# A nanobody against a nuclear transport factor 2 family protein

The starting design is a 125-residue nanobody that sits against its target, a nuclear transport factor 2 family protein from Puia sp., mainly through CDR3.

Target sequence: MTNISDIEIRRDAEQLVLDLLSAINEKDFATAREFVWDNFTFEGVLGRRDGADAYFADLPGMNMNYSVLQSFARGLDVCVLSNLRIGDKKEIFCCSWYKLRQGKIASLRVLFDPRPLLAN

Starting nanobody: EVQLVESGGGLVEAGGSLRLSCVASGLTNDNYPGAWFRQVPGQEREFVSHITGAGGSTYYADSVKGRFTISRDNAKNAMYLQMNELKPDDTAVYYCAASAFPFADPGYSRLYAFWGQGTQVTVSS

A model of the two together, with the target as the first chain:
């Protein structure tokens, strides 16, 4: 018999992450904030944030938009491939790795090419 | 076009205070992380201070901790550096800078895509 719990966990995790990205795109940061733990951690290429409040403090001013290209889930790990636009800048192709714990997102690690954002 | 313009530099006696201002244009809808660097002729630019886009976290070089305070007013697209207890060693051209990426961590000058033209601070003994 196929492990139905693994399938349900995968779908729940993936959908929670996609709902987070939808909330951010809609600028509904109050809803987005509820999808992550208070001790959520962010690790990006150019910096990190410890704590959900530290991460979400900067989001409203960034005018971010995620165009999701594909997502994959295995258990409590979700990978999202997206084009990310910040303000009126060019889109950046991002690979985002979310880890969930007990029904909320515990961490995000992001990979992208930072050279377009660096000074000459 | 993004432009950063510093003001508030000048001549001050040791122990005195100055407040530098940096006003941005062309960044109107994005609260980018900001920083101050300084440079003495013949030396590389030195990191002074960094503030996150929303202003929730601040960072300082060890040489200025406790004496300098970075702040911002996003409604005015402005960033400030309050410099207290100034020393002759603080004499430099001060540059404001902004990162193109909202989650940039402080200190590495290549992380800042936008720079001002500089304002001179001279601290006399």
């Amino acid at each position: 018999m196929t492990n139905i719990s693994d399938i349900e966990i995968r779908r729940d995790a993936e959908q929670l992450v996609l709902d987070l990205l939808s909330a951010i795109n809609e600028k509904d940061f109050a809803t987005a904030r509820e999808f992550v733990w208070d001790n959520f951690t962010f690790e990006g290429v150019l910096g990190r944030r410890d704590g959900a409040d530290a991460y979400f403090a900067d989001l409203p001013g960034m005018n971010m938009n995620y165009s999701v290209l594909q997502s994959f889930a295995r258990g409590l790990d979700v990978c999202v491939l997206s084009n990310l636009r910040i303000g009126d800048k060019k889109e950046i192709f991002c690979c985002s790795w979310y880890k969930l714990r007990q029904g909320k997102i515990a961490s995000l690690r992001v990979l992208f090419d930072p050279r377009p954002l660096l000074a000459n | 076009e993004v432009q950063l313009v510093e003001s508030g530099g000048g001549l001050v006696e040791a122990g005195g205070s100055l407040r530098l201002s940096c006003v941005a244009s062309g960044l109107t809808n994005d609260n980018y992380p900001g920083a101050w660097f300084r440079q003495v002729p013949g030396q590389e630019r030195e990191f002074v201070s960094h503030i996150t886009g929303a202003g929730g976290s601040t960072y300082y070089a060890d040489s200025v901790k406790g004496r300098f305070t970075i702040s911002r007013d996003n409604a005015k697209n402005a960033m400030y550096l309050q410099m207290n207890e100034l020393k002759p060693d603080d004499t430099a051209v001060y540059y404001c800078a902004a990162s193109a990426f909202p989650f940039a961590d402080p200190g590495y000058s290549r992380l800042y895509a936008f720079w001002g033209q500089g304002t001179q601070v001279t601290v006399s003994s």

Numbering runs sequentially along each chain, with no antibody scheme. All structures are predicted, and every binding outcome is computed from them rather than measured.

In CDR3, F101, P102 and F103 lie across a largely hydrophobic target surface that includes F42, L46, Y55, M62, I86 and L117. Binder D105 runs beside target residues 46 to 49, and binder L111 leans on L46. From CDR1, N31 makes a main-chain hydrogen bond with target G61, and from CDR2, A54 rests on the helix at target A57 and D58.

## The CDR3 core and its neighbours

Trial 1 makes F103V/D105Y in the starting design, our first reference. F103 nestles among target F42, R49, Y55, L59 and M62, while D105 hydrogen-bonds to the backbone of L46 and R48 and forms a salt bridge with R49. In this variant, predicted binding is far weaker than in the reference. No reliable pose emerges, so lost ring packing and lost polar contacts are both plausible causes.

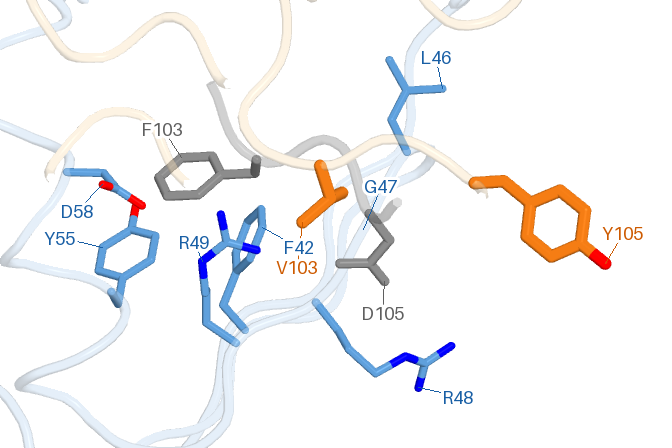
F103V/D105Y overlaid on the reference pose, with old side chains gray, new ones orange and target residues, including F42, R49 and Y55, blue. Here and below, any dashes link polar atoms that lie close in one sampled model; the text counts only contacts that most of the models share.

Trial 2 is G56S/F103Y. G56 in CDR2 has no steady contact, and F103 fills the pocket just described. Under these replacements, predicted binding is better, and the variant becomes the reference. S56 only grazes target A57. Y103 keeps most of the ring packing and adds hydrogen bonds to the backbone of target Y55 and, through its own backbone, to R49. These may help, though neither replacement is tested alone.

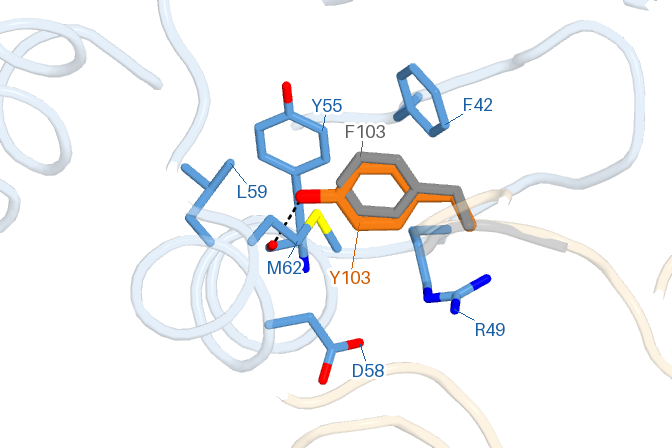
F103Y among target F42, R49, Y55 and M62.

Trial 3 tries Y103I/A104Y. Y103 occupies the pocket, and A104 lightly touches target L46 and R49. With both replacements, the complex is expected to be far less stable. The binder cannot be placed with confidence; isoleucine may be a poor substitute for a flat ring, or tyrosine may crowd position 104.

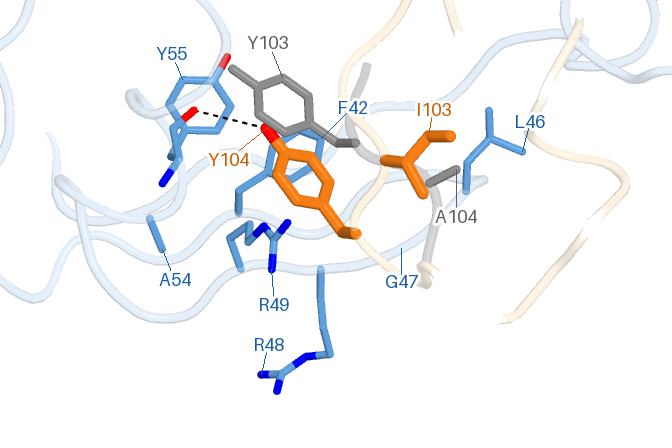
Y103I/A104Y near target F42, L46, R49 and Y55.

Trial 4 brings D30S/F101G. D30 skims target residues 61 to 63 and G87, whereas F101 covers a patch formed by target L46, F112, P114, L117 and L118. The prediction is a large impairment, with no dependable pose. Glycine would leave that patch bare and loosen the loop, which seems the likelier cause.

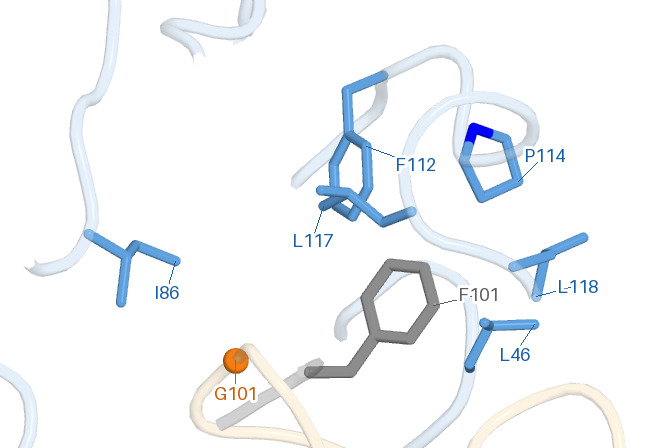
F101G overlaid on the reference pose by target L46, F112 and L117.

Trial 5 is S56D/P102N. S56 brushes target A57, and P102 packs against target M62 and I86. If these replacements are made, binding is predicted to be far poorer. The pose is uncertain, but asparagine gives up proline's rigidity and nonpolar surface, and the aspartate may be repelled by target D58.

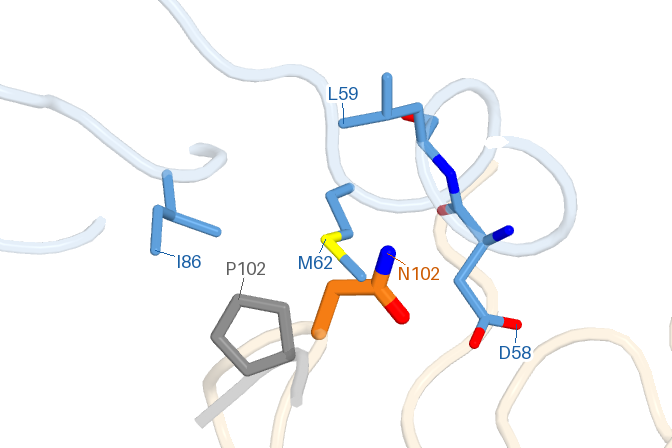
P102N overlaid on the reference pose near target M62 and I86.

## Around target L46 and K89

Trial 6 makes L111R/F114L. Binder L111 rests on target L46, and binder F114 just reaches target K89. The modelled association is far weaker than in the reference and has no settled geometry. Putting a charge against L46 is a reasonable suspect, although F114 could also be supporting the loop.

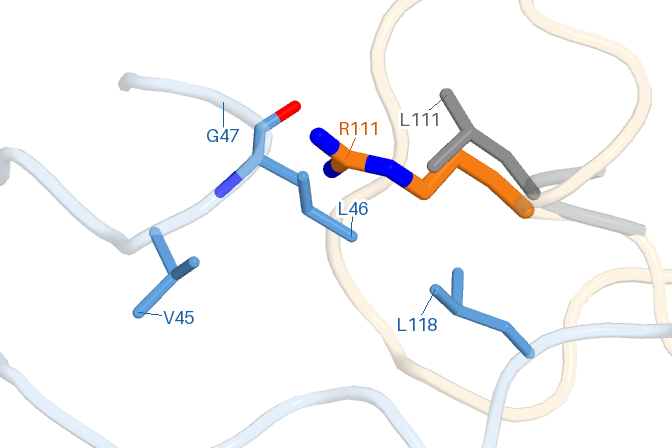
L111R overlaid on the reference pose beside target V45, L46 and L118.

Trial 7 pairs Y32H/D105S. Y32 in CDR1 packs against target K89, and D105 follows the target's L46 to R49 segment. Under this pair, computed binding is much worse. No trustworthy pose remains; serine lacks the carboxylate's charge and reach, and histidine may cover the lysine less well.

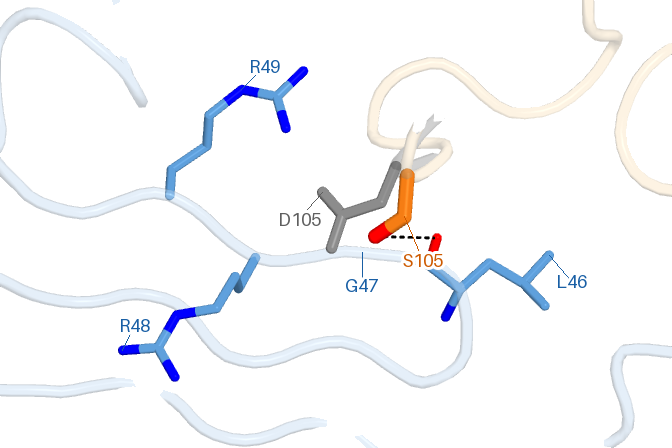
D105S beside target L46, G47, R48 and R49.

Trial 8 is F101V/L111F. F101 spans the hydrophobic patch from target L46 to L118, and L111 also touches L46. Once the binder acquires both, the complex is expected to be more stable, and this becomes the reference. V101 keeps L46 and L117, F111 stays on L46, and binder D105 loses its salt bridge to target R49. These sparser contacts do not explain the gain, though the two side chains may fit together better around L46.

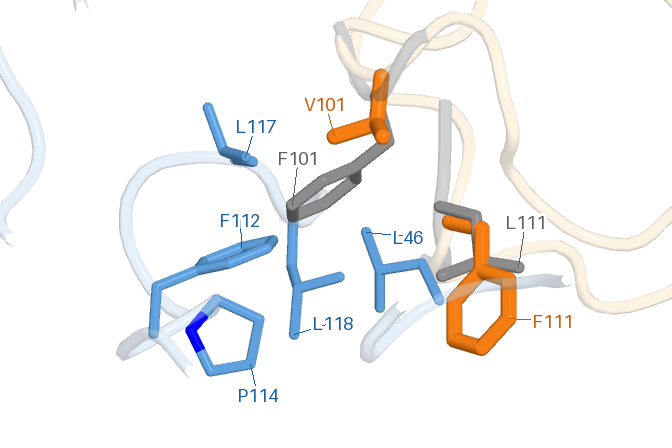
F101V/L111F with target L46, F112, P114, L117 and L118.

Trial 9 introduces S56N/D105N. S56 is at the fringe of target A57 and D58, and D105 now holds only its main-chain hydrogen bond to target L46. A severe impairment is predicted, without a credible pose. Asparagine could make that same bond, so the contacts give no clear answer; perhaps the negative charge near target R48 and R49 still matters.

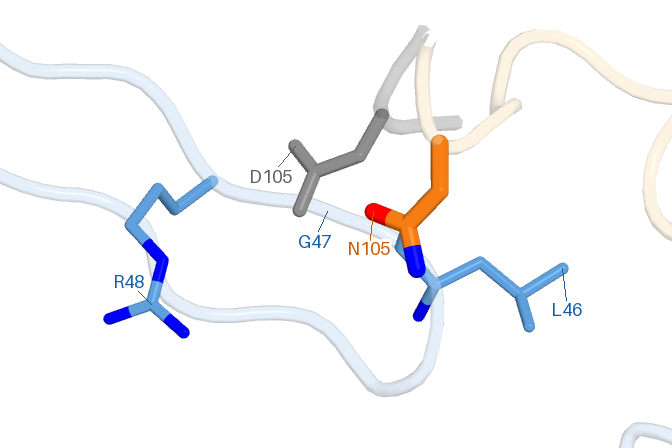
D105N overlaid on the reference pose along target L46, G47 and R48.

## The pocket beside the target's D58 helix

Trial 10 is G53D/A104L. Both small residues make only glancing contact, G53 with target D58 and A104 with target L46. With these replacements, binding is expected to be far poorer. The binder finds no convincing position. There may be little room at either site, and D53 would bring like charges together.

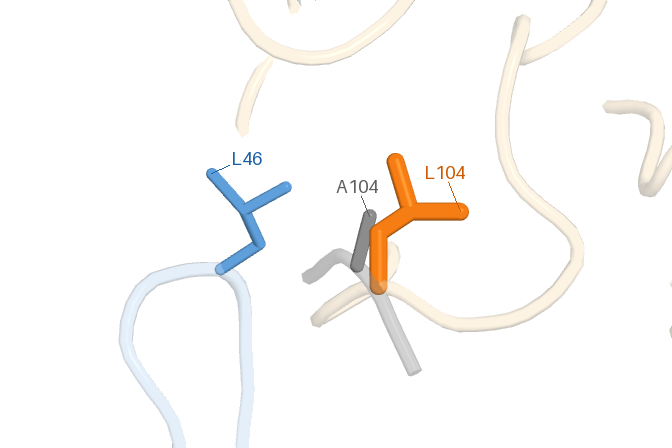
A104L next to target L46.

Trial 11 makes N29R/Y103R. N29 skirts target G61 and N63, while Y103 lies against target F42, R49, Y55 and M62. This variant's predicted hold on the target is far weaker than the reference's. Its pose is unresolved, but arginine at 103 would trade an aromatic ring for a positive charge beside R49, probably a poor exchange.

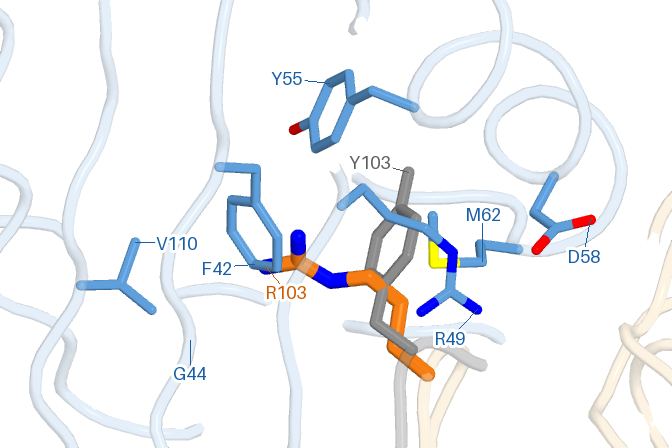
Y103R overlaid on the reference pose among target F42, R49, Y55 and M62.

Trial 12 tries P102E/F114Q. P102 sits on target M62, and binder F114 grazes target K89. Under these replacements, modelled binding is much worse, with no reliable pose. As in trial 5, a polar residue displaces the proline, which suggests a need for its shape or hydrophobicity, though both trials carry a second change.

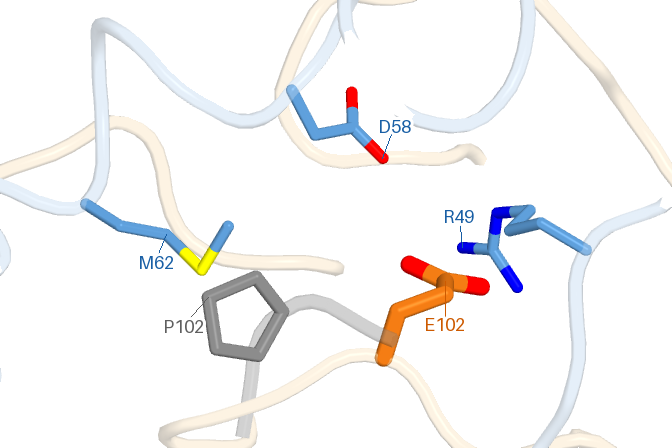
P102E overlaid on the reference pose near target R49, D58 and M62.

Trial 13 is Y103D/D105R. Y103 fills the pocket, and D105 pairs with the backbone of target L46. Given both replacements, the complex is predicted to be far less stable. No pose can be trusted; burying a carboxylate and bringing arginine toward target R48 and R49 could each be costly.

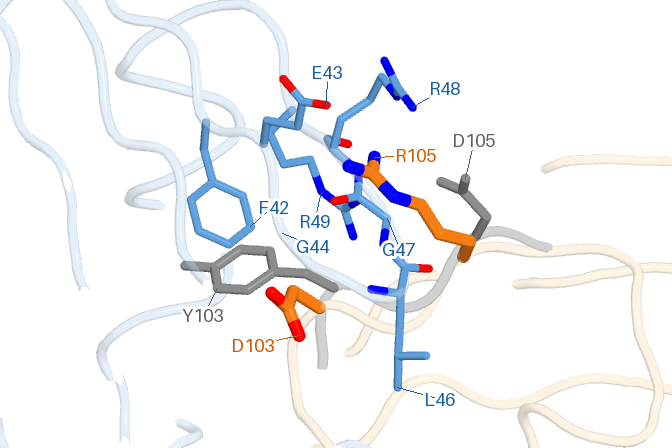
Y103D/D105R overlaid on the reference pose by target F42, L46, R48 and R49.

## Between the target's C-terminal segment and the pocket

Trial 14 makes Y112V/A113G. Binder Y112 brushes target A119, and A113 brushes target L117 to A119. The prediction is an impairment. V112 and G113 still lightly touch this segment, and binder D105 regains its salt bridge, but hydrogen bonds from binder D30 to target N63 and binder R110 to target A119 disappear. The original residues may help position the loop.

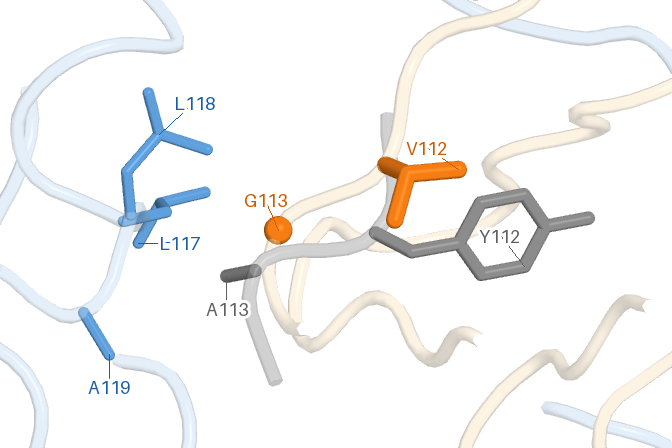
Y112V/A113G beside target L117, L118 and A119.

Trial 15 is D30S/Y103F. D30 hydrogen-bonds to target N63, and Y103, within its pocket, to the backbone of target Y55. If both are replaced, predicted binding is comparable, and the reference stays. Both bonds go, as do binder A54's helix contacts. In apparent compensation, F103 reaches target D58, L59 and M64, binder V101 and P102 add packing, and the A104 backbone bonds to target R49. The ring thus seems more important than its hydroxyl. Tolerance of D30S also points to F101G as the trouble in trial 4.

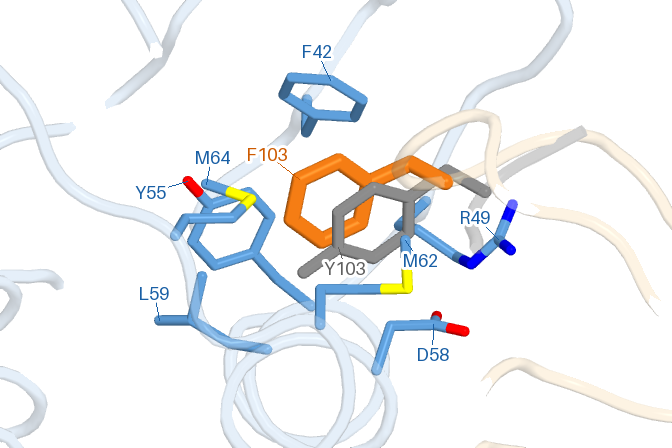
Y103F among target F42, R49, Y55, L59 and M64.

Trial 16 brings P102T/D105K. P102 contacts target M62, and D105 the backbone of target L46. In this variant, computed binding is far weaker than in the reference. With no secure pose, we can only infer that the loop misses its proline, that lysine is repelled by the target's arginines, or both.

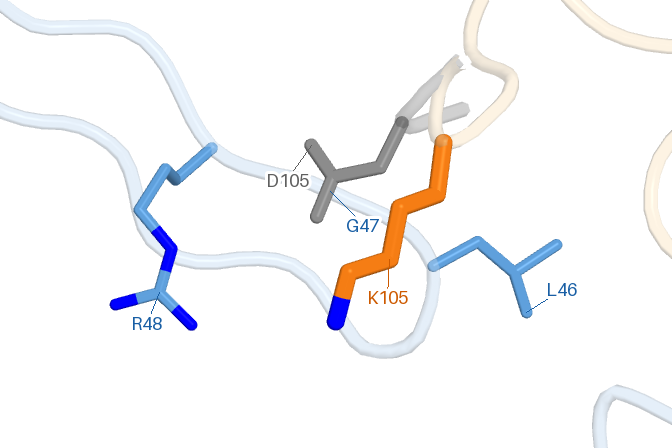
D105K overlaid on the reference pose along target L46, G47 and R48.

Trial 17 is V101I/F111W. V101 touches target L46 and L117, and F111 lies on L46. Under this pair, predicted binding is far better, and the variant becomes the reference. I101 extends to target P114 and L118, while W111 remains on L46. Elsewhere, binder Y32 packs against target K89, and binder P102 against target M64 and F112. The larger hydrophobic side chains probably seat the loop more snugly, though their contributions cannot be separated.

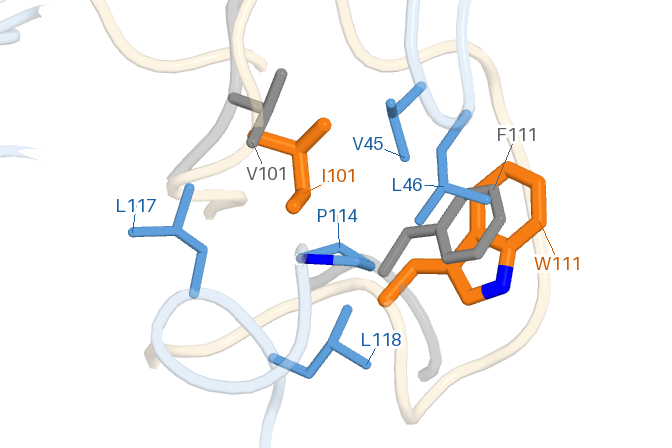
V101I/F111W with target V45, L46, P114, L117 and L118.

## The whole interface

The best design comes from trial 17. It carries G56S/F101I/F103Y/L111W relative to the start and is predicted to bind far better, with a confidently modelled interface.

Final nanobody: EVQLVESGGGLVEAGGSLRLSCVASGLTNDNYPGAWFRQVPGQEREFVSHITGAGSSTYYADSVKGRFTISRDNAKNAMYLQMNELKPDDTAVYYCAASAIPYADPGYSRWYAFWGQGTQVTVSS

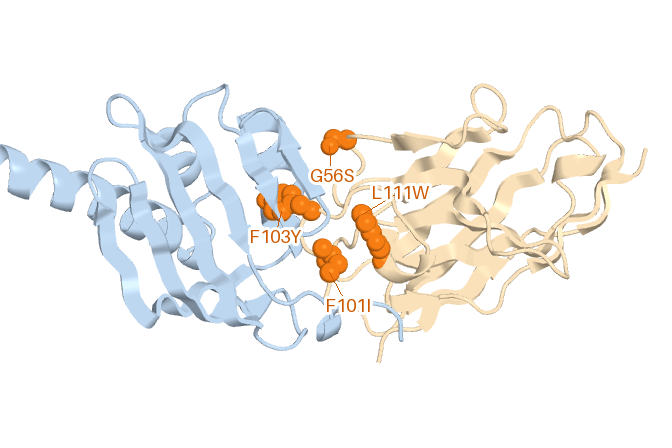
The final complex, with the target pale blue, the binder pale orange and side chains that differ from the start as orange spheres.

The predictions favor a binder whose CDR3 positions 101 to 103, 105 and 111 carry the interface. Position 103 suits an aromatic ring, tyrosine or phenylalanine, against target F42, R49 and Y55. Positions 101 and 111 suit hydrophobic side chains around target L46, with isoleucine and tryptophan the best pair tried. Proline is favored at 102, and aspartate at 105, where the final design has both backbone hydrogen bonds and the salt bridge to target R49.

They argue against charge at binder positions 102, 103 or 111, glycine at 101, bulk at 104, replacing D105, and trimming Y112 and A113 together. Because every trial changes two residues, these preferences are firmest where different pairings agree, at 102, 103 and 105.